Biochemist: The target is an ArnR1-like winged helix-turn-helix domain-containing protein: MTSKMSSSKPDLYVVARIIKSLKEKNNVNKTSLATSTGLAYDKLIKYLDWMSKKGFIIFDDNCSVVLTEKGSEAYDELVRWIMKHVGQLKFPRLRAKT

The starting nanobody is: EVQLLESGGGEVQPGGSLRLSCAASGFTFSDYAMSWYRQAPGKQREWVSVILTDGNRAYAESVKGRFTISRDNAKNTLYLQMSSLRAEDTAVYYCAKIDPIGGGTRNSNPLYWGQGTLVTVKP

Computed backbone of the complex, before any changes:
């Protein structure tokens, strides 16, 4: 029986892709972030909720997504680990579906 | 009674540095996220930075890399270290106590504001 923590484990490449997008275009609305990451909106919202609880992001007055220092540091650590142990960080291709 | 008293403003040359302080009283300082806002002449007040109760921080894009927010819970004091100052940083800077109520880590609902301290970056 999987625990609630086990069933809520994120795909770390998705988390990294979201943070990478925020590092390039901070303070973006959720719709733009869904487009730039290639995620379905509902899936993105679940990831943002998880990331907010971890302190990786906050939402500003306009409900735009703002990356925190903890989120930026988490990205750097995740990327470093992947490069060291996997050898190369490859994101799945972004596919803008209509 | 909640009081927030900003200080450290002044005139500075472009590329210069200033450190702003905000002395807080009338509440348990360590229990609240704290923020800096600023208002330039003829513009609306805008968010600059926030520091959360766990020390996590976030910055507006316009100041990221140049400004550093910090807090000293033992002294009930919030700080803003400003460097590489530009003319567009000229504004009255306000310290704000942030309401922790609501979902997530929003920085949008200040409970109280200080009087402000003027920063002028001369051309």
């Amino acid at each position: 029986m999987t625990s609630k923590m086990s069933s809520s484990k994120p795909d770390l490449y998705v988390v990294a892709r979201i943070i990478k997008s925020l590092k390039e275009k901070n303070n973006v609305n959720k719709t733009s972030l869904a487009t730039s990451t290639g995620l379905a909106y509902d899936k993105l919202i679940k990831y943002l909720d998880w990331m907010s609880k971890k302190g990786f992001i906050i939402f500003d007055d306009n409900c735009s997504v703002v990356l925190t220092e903890k989120g930026s540091e988490a990205y750097d650590e995740l990327v470093r680990w992947i490069m060291k142990h996997v050898g190369q960080l490859k994101f799945p291709r972004l596919r803008a579906k209509t | 009674e909640v009081q927030l008293l900003e200080s450290g403003g002044g005139e500075v040359q472009p590329g210069g540095s200033l450190r702003l302080s905000c002395a807080a009283s009338g509440f348990t300082f360590s229990d609240y996220a704290m923020s800096w806002y600023r208002q330039a002449p003829g513009k609306q007040r805008e968010w600059v930075s926030v520091i959360l109760t766990d020390g996590n921080r976030a910055y507006a894009e316009s100041v990221k890399g140049r400004f550093t927010i910090s807090r000293d819970n033992a002294k009930n004091t919030l700080y803003l270290q400003m460097s590489s100052l530009r003319a567009e940083d000229t504004a009255v800077y306000y310290c704000a106590k942030i309401d922790p109520i609501g979902g997530g880590t929003r920085n949008s609902n200040p409970l109280y504001w200080g009087q402000g301290t003027l920063v002028t970056v001369k051309p």

Structural biologist: All structures and binding effects here are computational predictions, with no experimental measurements behind them.

Biochemist: Numbering each chain sequentially, the first round makes R57->Y and N107->Y in the binder. R57, in CDR2, holds target E69 through packing, a salt bridge and a backbone hydrogen bond. N107, in CDR3, only grazes target I58 through D61. Is the variant predicted to bind less or more avidly?

Structural biologist: Far less avidly, and no reliable pose is predicted. Tyrosine cannot form the salt bridge, which may matter, though either substitution could be responsible.

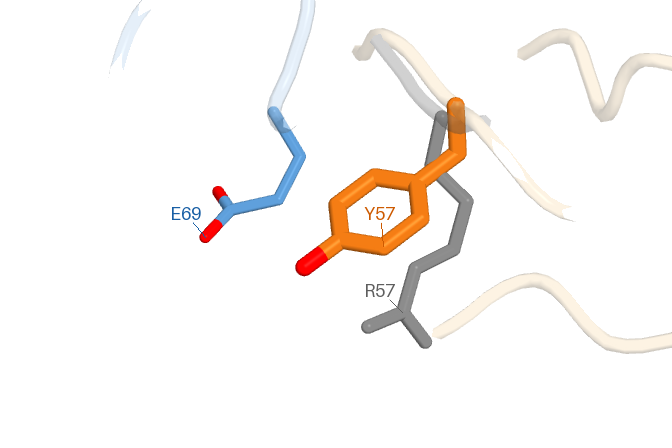
R57->Y is shown beside target E69, with the old side chain gray, the new one orange and the target blue. Here and below, any dashes link polar atoms that lie close in one sampled model; the description keeps to bonds found in a majority of the models.

Biochemist: Next come A58->R and R106->K. A58 rests against target I58 and T68, while R106 skims target F59, D60 and D61. What does this do to affinity?

Structural biologist: It sharply lowers predicted affinity, leaving the pose uncertain. Arginine may be too large for alanine's space, although neither substitution is isolated.

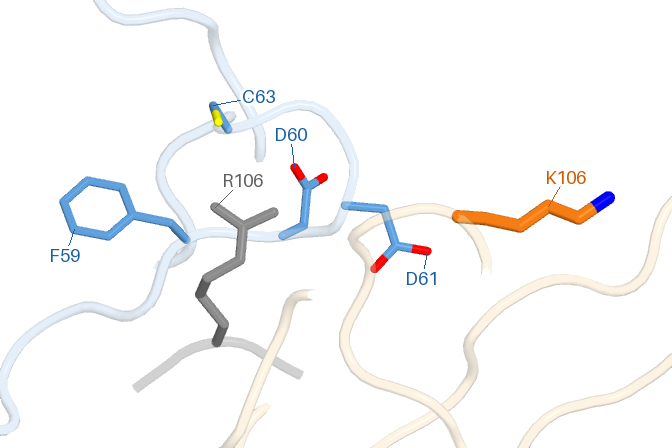
R106->K is overlaid on the parent pose near target F59, D60, D61 and C63.

Biochemist: Binder D54 and R57 form salt bridges with target K70 and E69, respectively. Do D54->E and R57->E bring about stronger binding?

Structural biologist: No, modelled binding weakens greatly, without a dependable pose. Glutamate at 57 would face another negative charge, so repulsion is a plausible contributor.

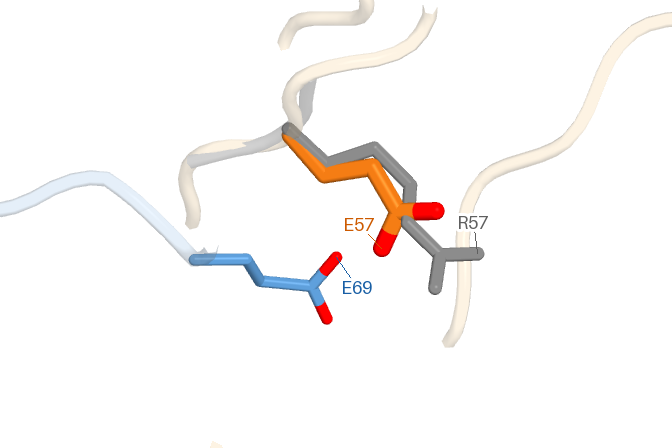
R57->E is superimposed on the parent pose beside target E69.

Biochemist: D54->N alters that same partner of target K70, and T105->I alters a CDR3 residue that brushes target S52 and F59. Does the pair impair binding?

Structural biologist: Yes, predicted binding is severely impaired, and the binder's placement is unclear. Losing aspartate's charge could contribute, as could losing threonine's hydroxyl.

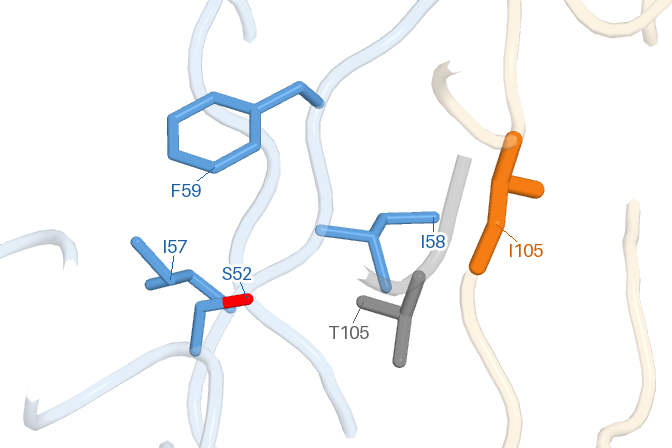
T105->I appears on the parent pose with target S52, I57, I58 and F59.

Biochemist: Binder G104 has only glancing contact with target S52. Is G104->L beneficial, detrimental or neutral?

Structural biologist: Detrimental, in the prediction. Leucine does pack against target I58, so the contacts alone do not explain the decline.

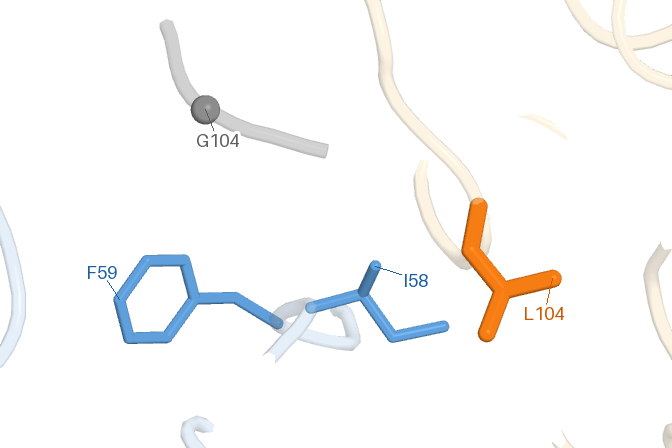
G104->L is shown near target I58 and F59, with the parent laid onto the new pose.

Biochemist: Binder V50 just reaches target I58, and D54 pairs with target K70. Is V50->L with D54->E deleterious?

Structural biologist: Yes, it is predicted to be highly deleterious, and no convincing complex emerges. Both substitutions keep their chemical character but add length, which may suggest a tight fit around CDR2.

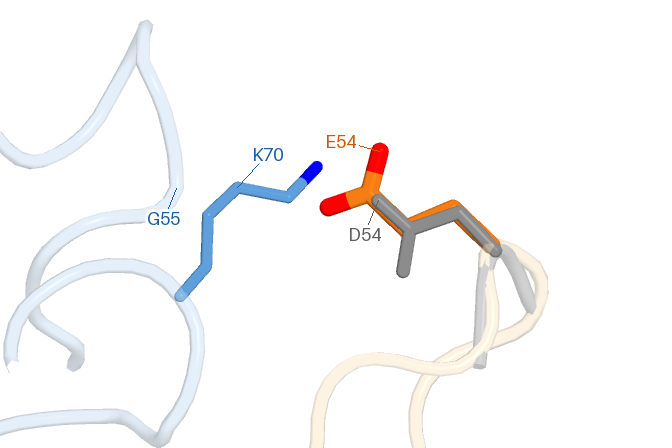
D54->E is overlaid on the parent pose near target G55 and K70.

Biochemist: Binder N56 hydrogen-bonds to target T68 and the backbone of G55 and K70, and packs against T68 and K70. Does N56->D bind less or more avidly?

Structural biologist: Much less avidly in the model, with no trustworthy pose. Aspartate is similar in size, so the likely cost is exchanging a hydrogen-bond donor for a negative charge.

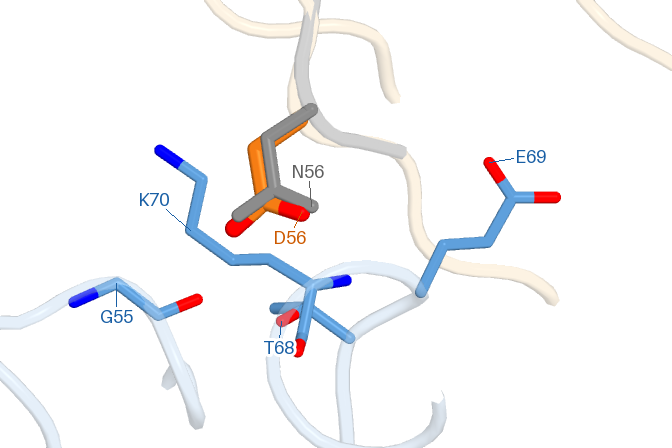
N56->D is placed on the parent pose among target G55, T68, E69 and K70.

Biochemist: N56->S changes that hydrogen-bonding residue, and A58->R changes the alanine against target I58 and T68. What happens to affinity?

Structural biologist: Computed affinity falls steeply, and the pose is unresolved. Serine may be too short for asparagine's bonds, while arginine may crowd the surface.

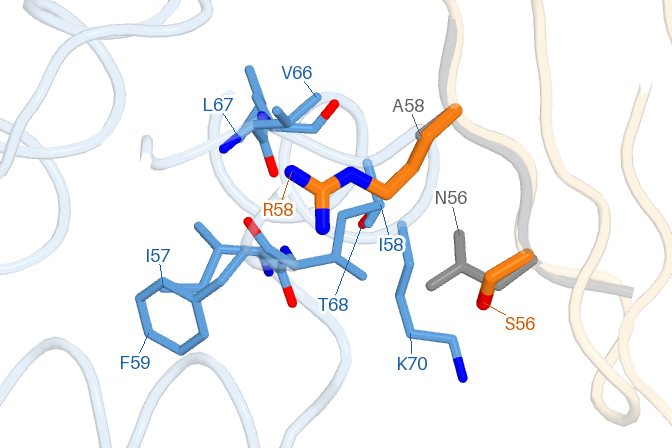
N56->S and A58->R are overlaid on the parent pose near target I58, V66, T68 and K70.

Biochemist: Do N56->T and R57->K, at the residues bonded to target T68 and E69, strengthen binding?

Structural biologist: No, much weaker binding is expected, with no clear docking arrangement. Lysine keeps the positive charge, but threonine lacks the amide, and either change could disturb the hydrogen bonding.

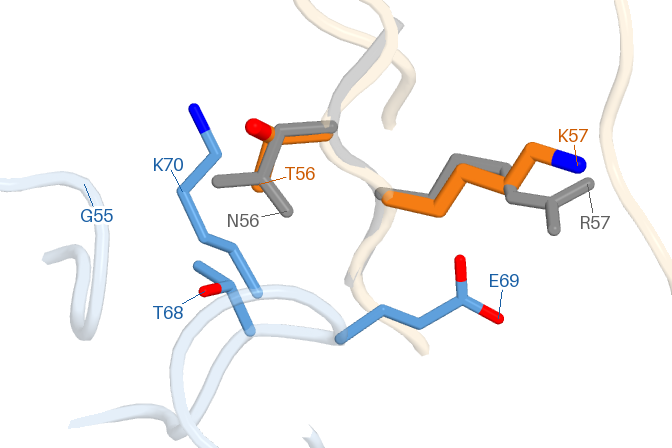
N56->T and R57->K appear on the parent pose with target G55, T68, E69 and K70.

Biochemist: D54->T replaces the binder's salt-bridge partner for target K70, and G104->E replaces the glycine near target S52. Is binding impaired?

Structural biologist: Yes, heavily, according to the prediction, which gives no reliable placement. The missing salt bridge or reduced CDR3 flexibility might account for it.

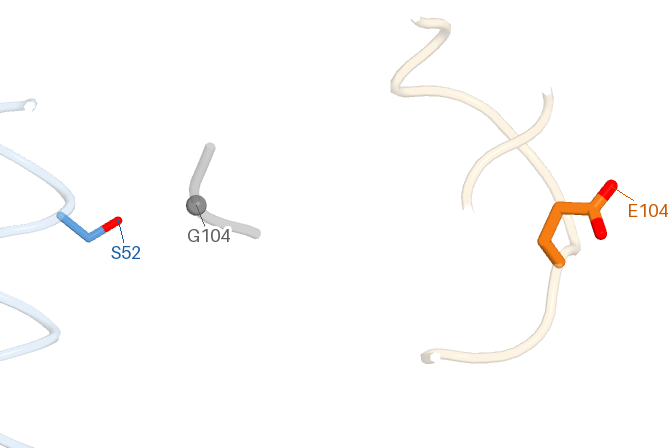
G104->E is superimposed on the parent pose beside target S52.

Biochemist: Binder T105 lightly contacts target S52 and F59, and R106 skims target F59 through D61. How would you label T105->N with R106->D?

Structural biologist: Strongly detrimental to predicted binding, with the pose in doubt. A new acid near target D60 and D61 may be repelled, though T105->N could also contribute. The starting design remains the parent sequence.

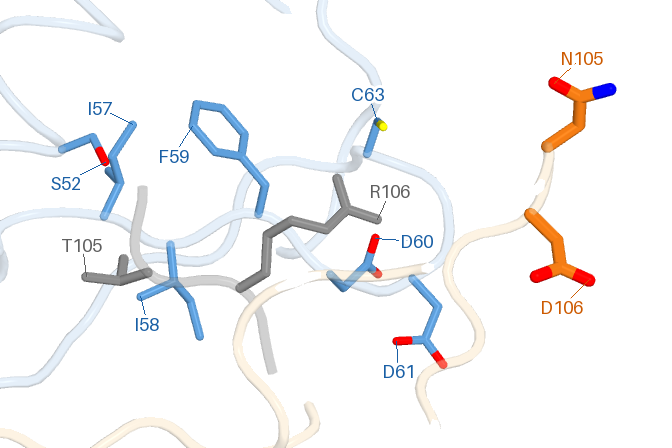
T105->N and R106->D are overlaid on the parent pose near target S52, F59, D60 and D61.

Biochemist: Binder N107 sits loosely alongside target I58 through D61. Is N107->V deleterious?

Structural biologist: No, it is predicted to be advantageous, and it enters the parent sequence. V107 packs against target D60, and both V107 and binder T105 gain backbone-to-backbone hydrogen bonds with target F59. Valine favors an extended backbone, so it probably helps CDR3 pair with this target strand.

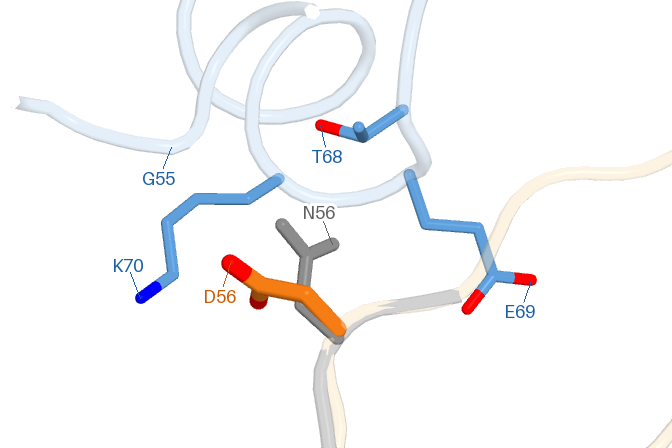
N107->V is shown alongside target I58, F59, D60 and D61.

Biochemist: In this parent sequence, R106 lies against target F59 and S108 against target D61. With R106->S and S108->D, does it bind less or more avidly?

Structural biologist: Less avidly, as modelled. S106 hardly reaches F59, while D108 stays against D61. Reduced packing and neighboring negative charges are both plausible costs.

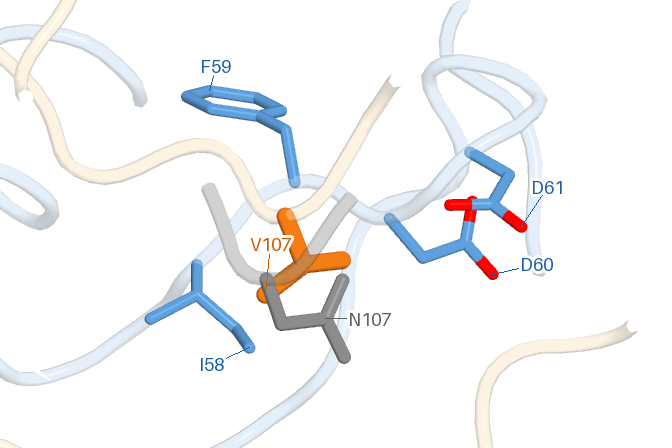
R106->S and S108->D are shown with target F59, D60 and D61.

Biochemist: R106->M changes that contact with target F59, and V107->W replaces the valine bonded to F59 and resting on target D60. What do they do to affinity?

Structural biologist: They greatly lower predicted affinity. M106 merely grazes target D60, and W107 target D61, with its backbone bond gone. Binder T105 also loses its packing on target I58, and S108 on D61. Tryptophan's bulk may pry the loop away, but methionine's share is unknown.

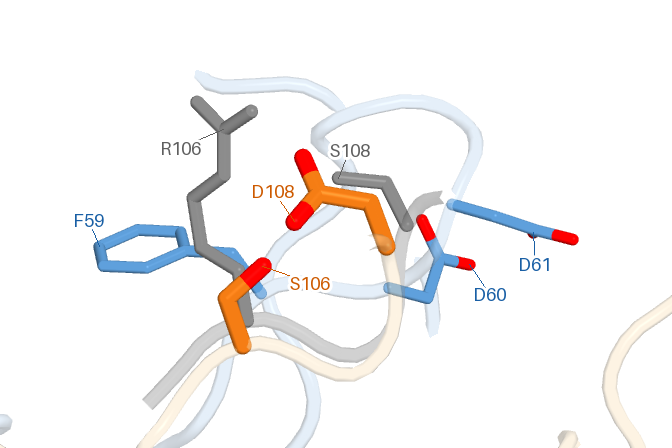
R106->M and V107->W appear near target I58, F59, D60, D61 and C63.

Biochemist: Binder P100 has no consistent target contact, and G104 only brushes target S52. Do P100->V and G104->I bring about stronger binding?

Structural biologist: Yes, stronger binding is predicted, and both are carried forward. I104 packs against target K53 and F59, V100 makes no lasting contact, and binder R106 loses its packing on F59. Isoleucine may supply useful hydrophobic contact, but it is not isolated. Leucine here meets I58 instead and fares worse in the starting design, so shape or the surrounding loop may matter.

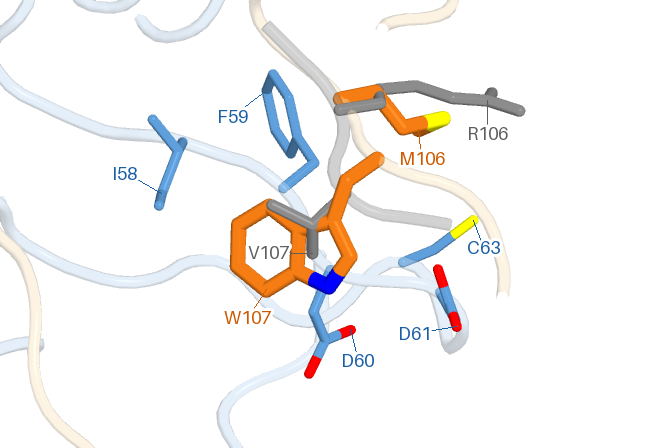
P100->V and G104->I are shown with target D49, S52, K53 and F59.

Biochemist: Binder Y59 now has only faint contact with target V66 and E69, and P110 has none that persists. Do Y59->K and P110->V impair binding?

Structural biologist: No, they improve modelled binding, and both join the parent sequence. K59 just skims target N26 and V66, and V110 has no regular partner. Elsewhere, binder framework residue W47 gains packing and a backbone hydrogen bond with target D61, and I104 gains target S52. Binder V107 and S108 lose their packing on target I58 and D61, respectively. The benefit may be indirect, and neither substitution can take sole credit.

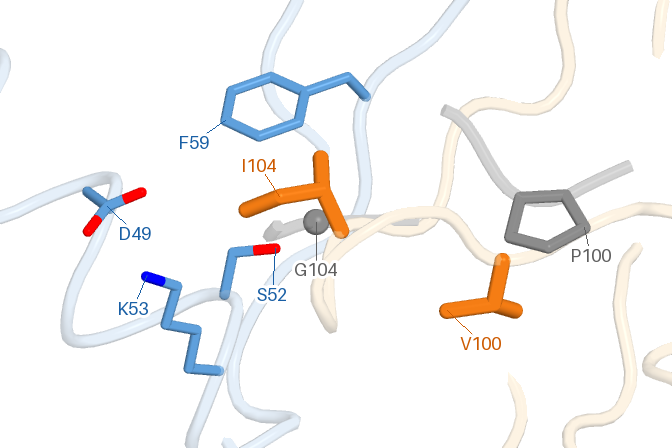
The P100->V and G104->I close-up includes target D49, S52, K53 and F59.



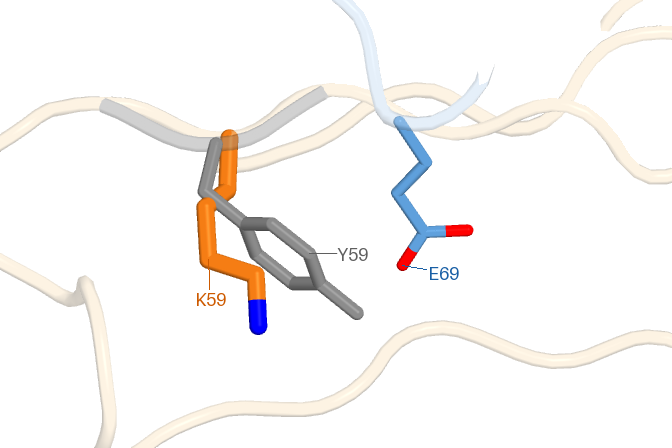
Y59->K is shown beside target E69.

Biochemist: Binder A58 still nestles against target I58 and T68. Is A58->N deleterious?

Structural biologist: Yes, severely so in the prediction, which finds no credible pose. This lone substitution suggests that the spot has little tolerance for a larger, polar side chain, consistent with both arginine variants there.

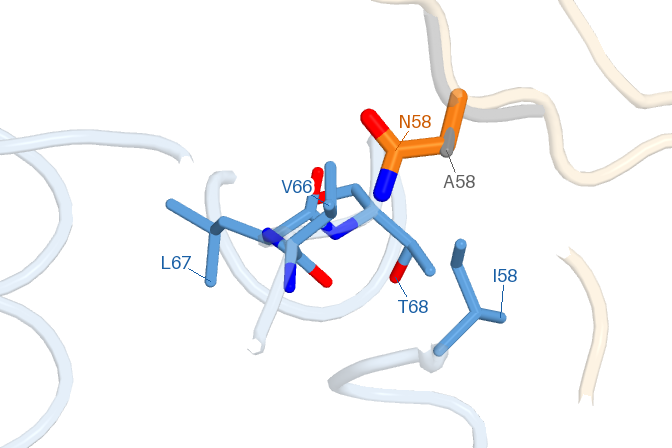
A58->N is overlaid on the parent pose among target I58, V66, L67 and T68.

Biochemist: Binder N56 retains its bonds to target G55, T68 and K70, while T105 rests on target I58 and pairs with the backbone of F59. Does N56->A with T105->F bind less or more avidly?

Structural biologist: Far less avidly, by prediction, and the pose is unsettled. Alanine cannot make the amide's hydrogen bonds, and phenylalanine may crowd the strand pairing.

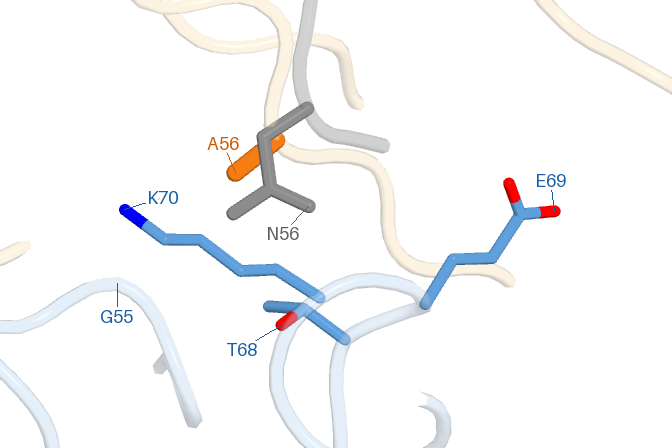
N56->A is shown with target G55, T68, E69 and K70.

Biochemist: Which design ranks highest overall?

Structural biologist: The one carrying Y59->K, P100->V, G104->I, N107->V and P110->V. It has a confidently modelled interface and is predicted to bind far better than the start: EVQLLESGGGEVQPGGSLRLSCAASGFTFSDYAMSWYRQAPGKQREWVSVILTDGNRAKAESVKGRFTISRDNAKNTLYLQMSSLRAEDTAVYYCAKIDVIGGITRVSNVLYWGQGTLVTVKP

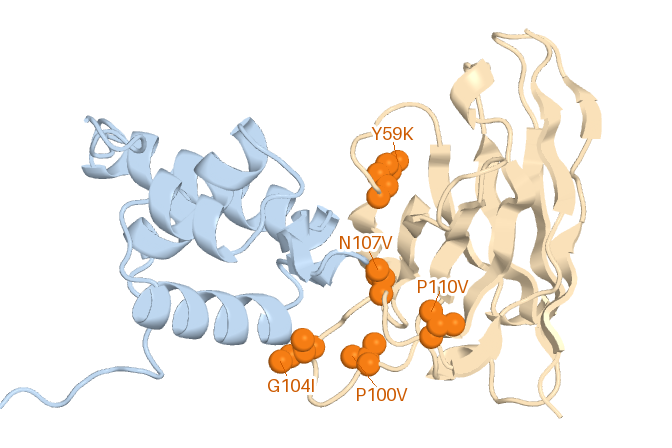
The whole final complex shows the target in pale blue and the binder in pale orange, with side chains that differ from the start as orange spheres.

Biochemist: What does this target want from a binder?

Structural biologist: The predictions favor a closely fitted CDR2: an amide at 56 to bond with target G55, T68 and K70, a small alanine at 58 against target I58 and T68, and arginine at 57 facing target E69. The evidence is clearest for 56 and 58, where substitutions appear alone. Keeping binder D54 seems prudent, although it only changes in pairs and its salt bridge is not among the final contacts.

In CDR3, they favor backbone pairing with target F59 through the compact, beta-branched T105 and V107, with I104 against target S52, K53 and F59. Binder Y37, W47 and V50 add packing across target I58, D60, D61 and V66.

They disfavor losing the amide at binder position 56 or enlarging 58. Less certainly, because the substitutions come in pairs, they also disfavor large aromatics at 105 and 107, and acids at 57, 106 or 108 near the target's own acidic residues.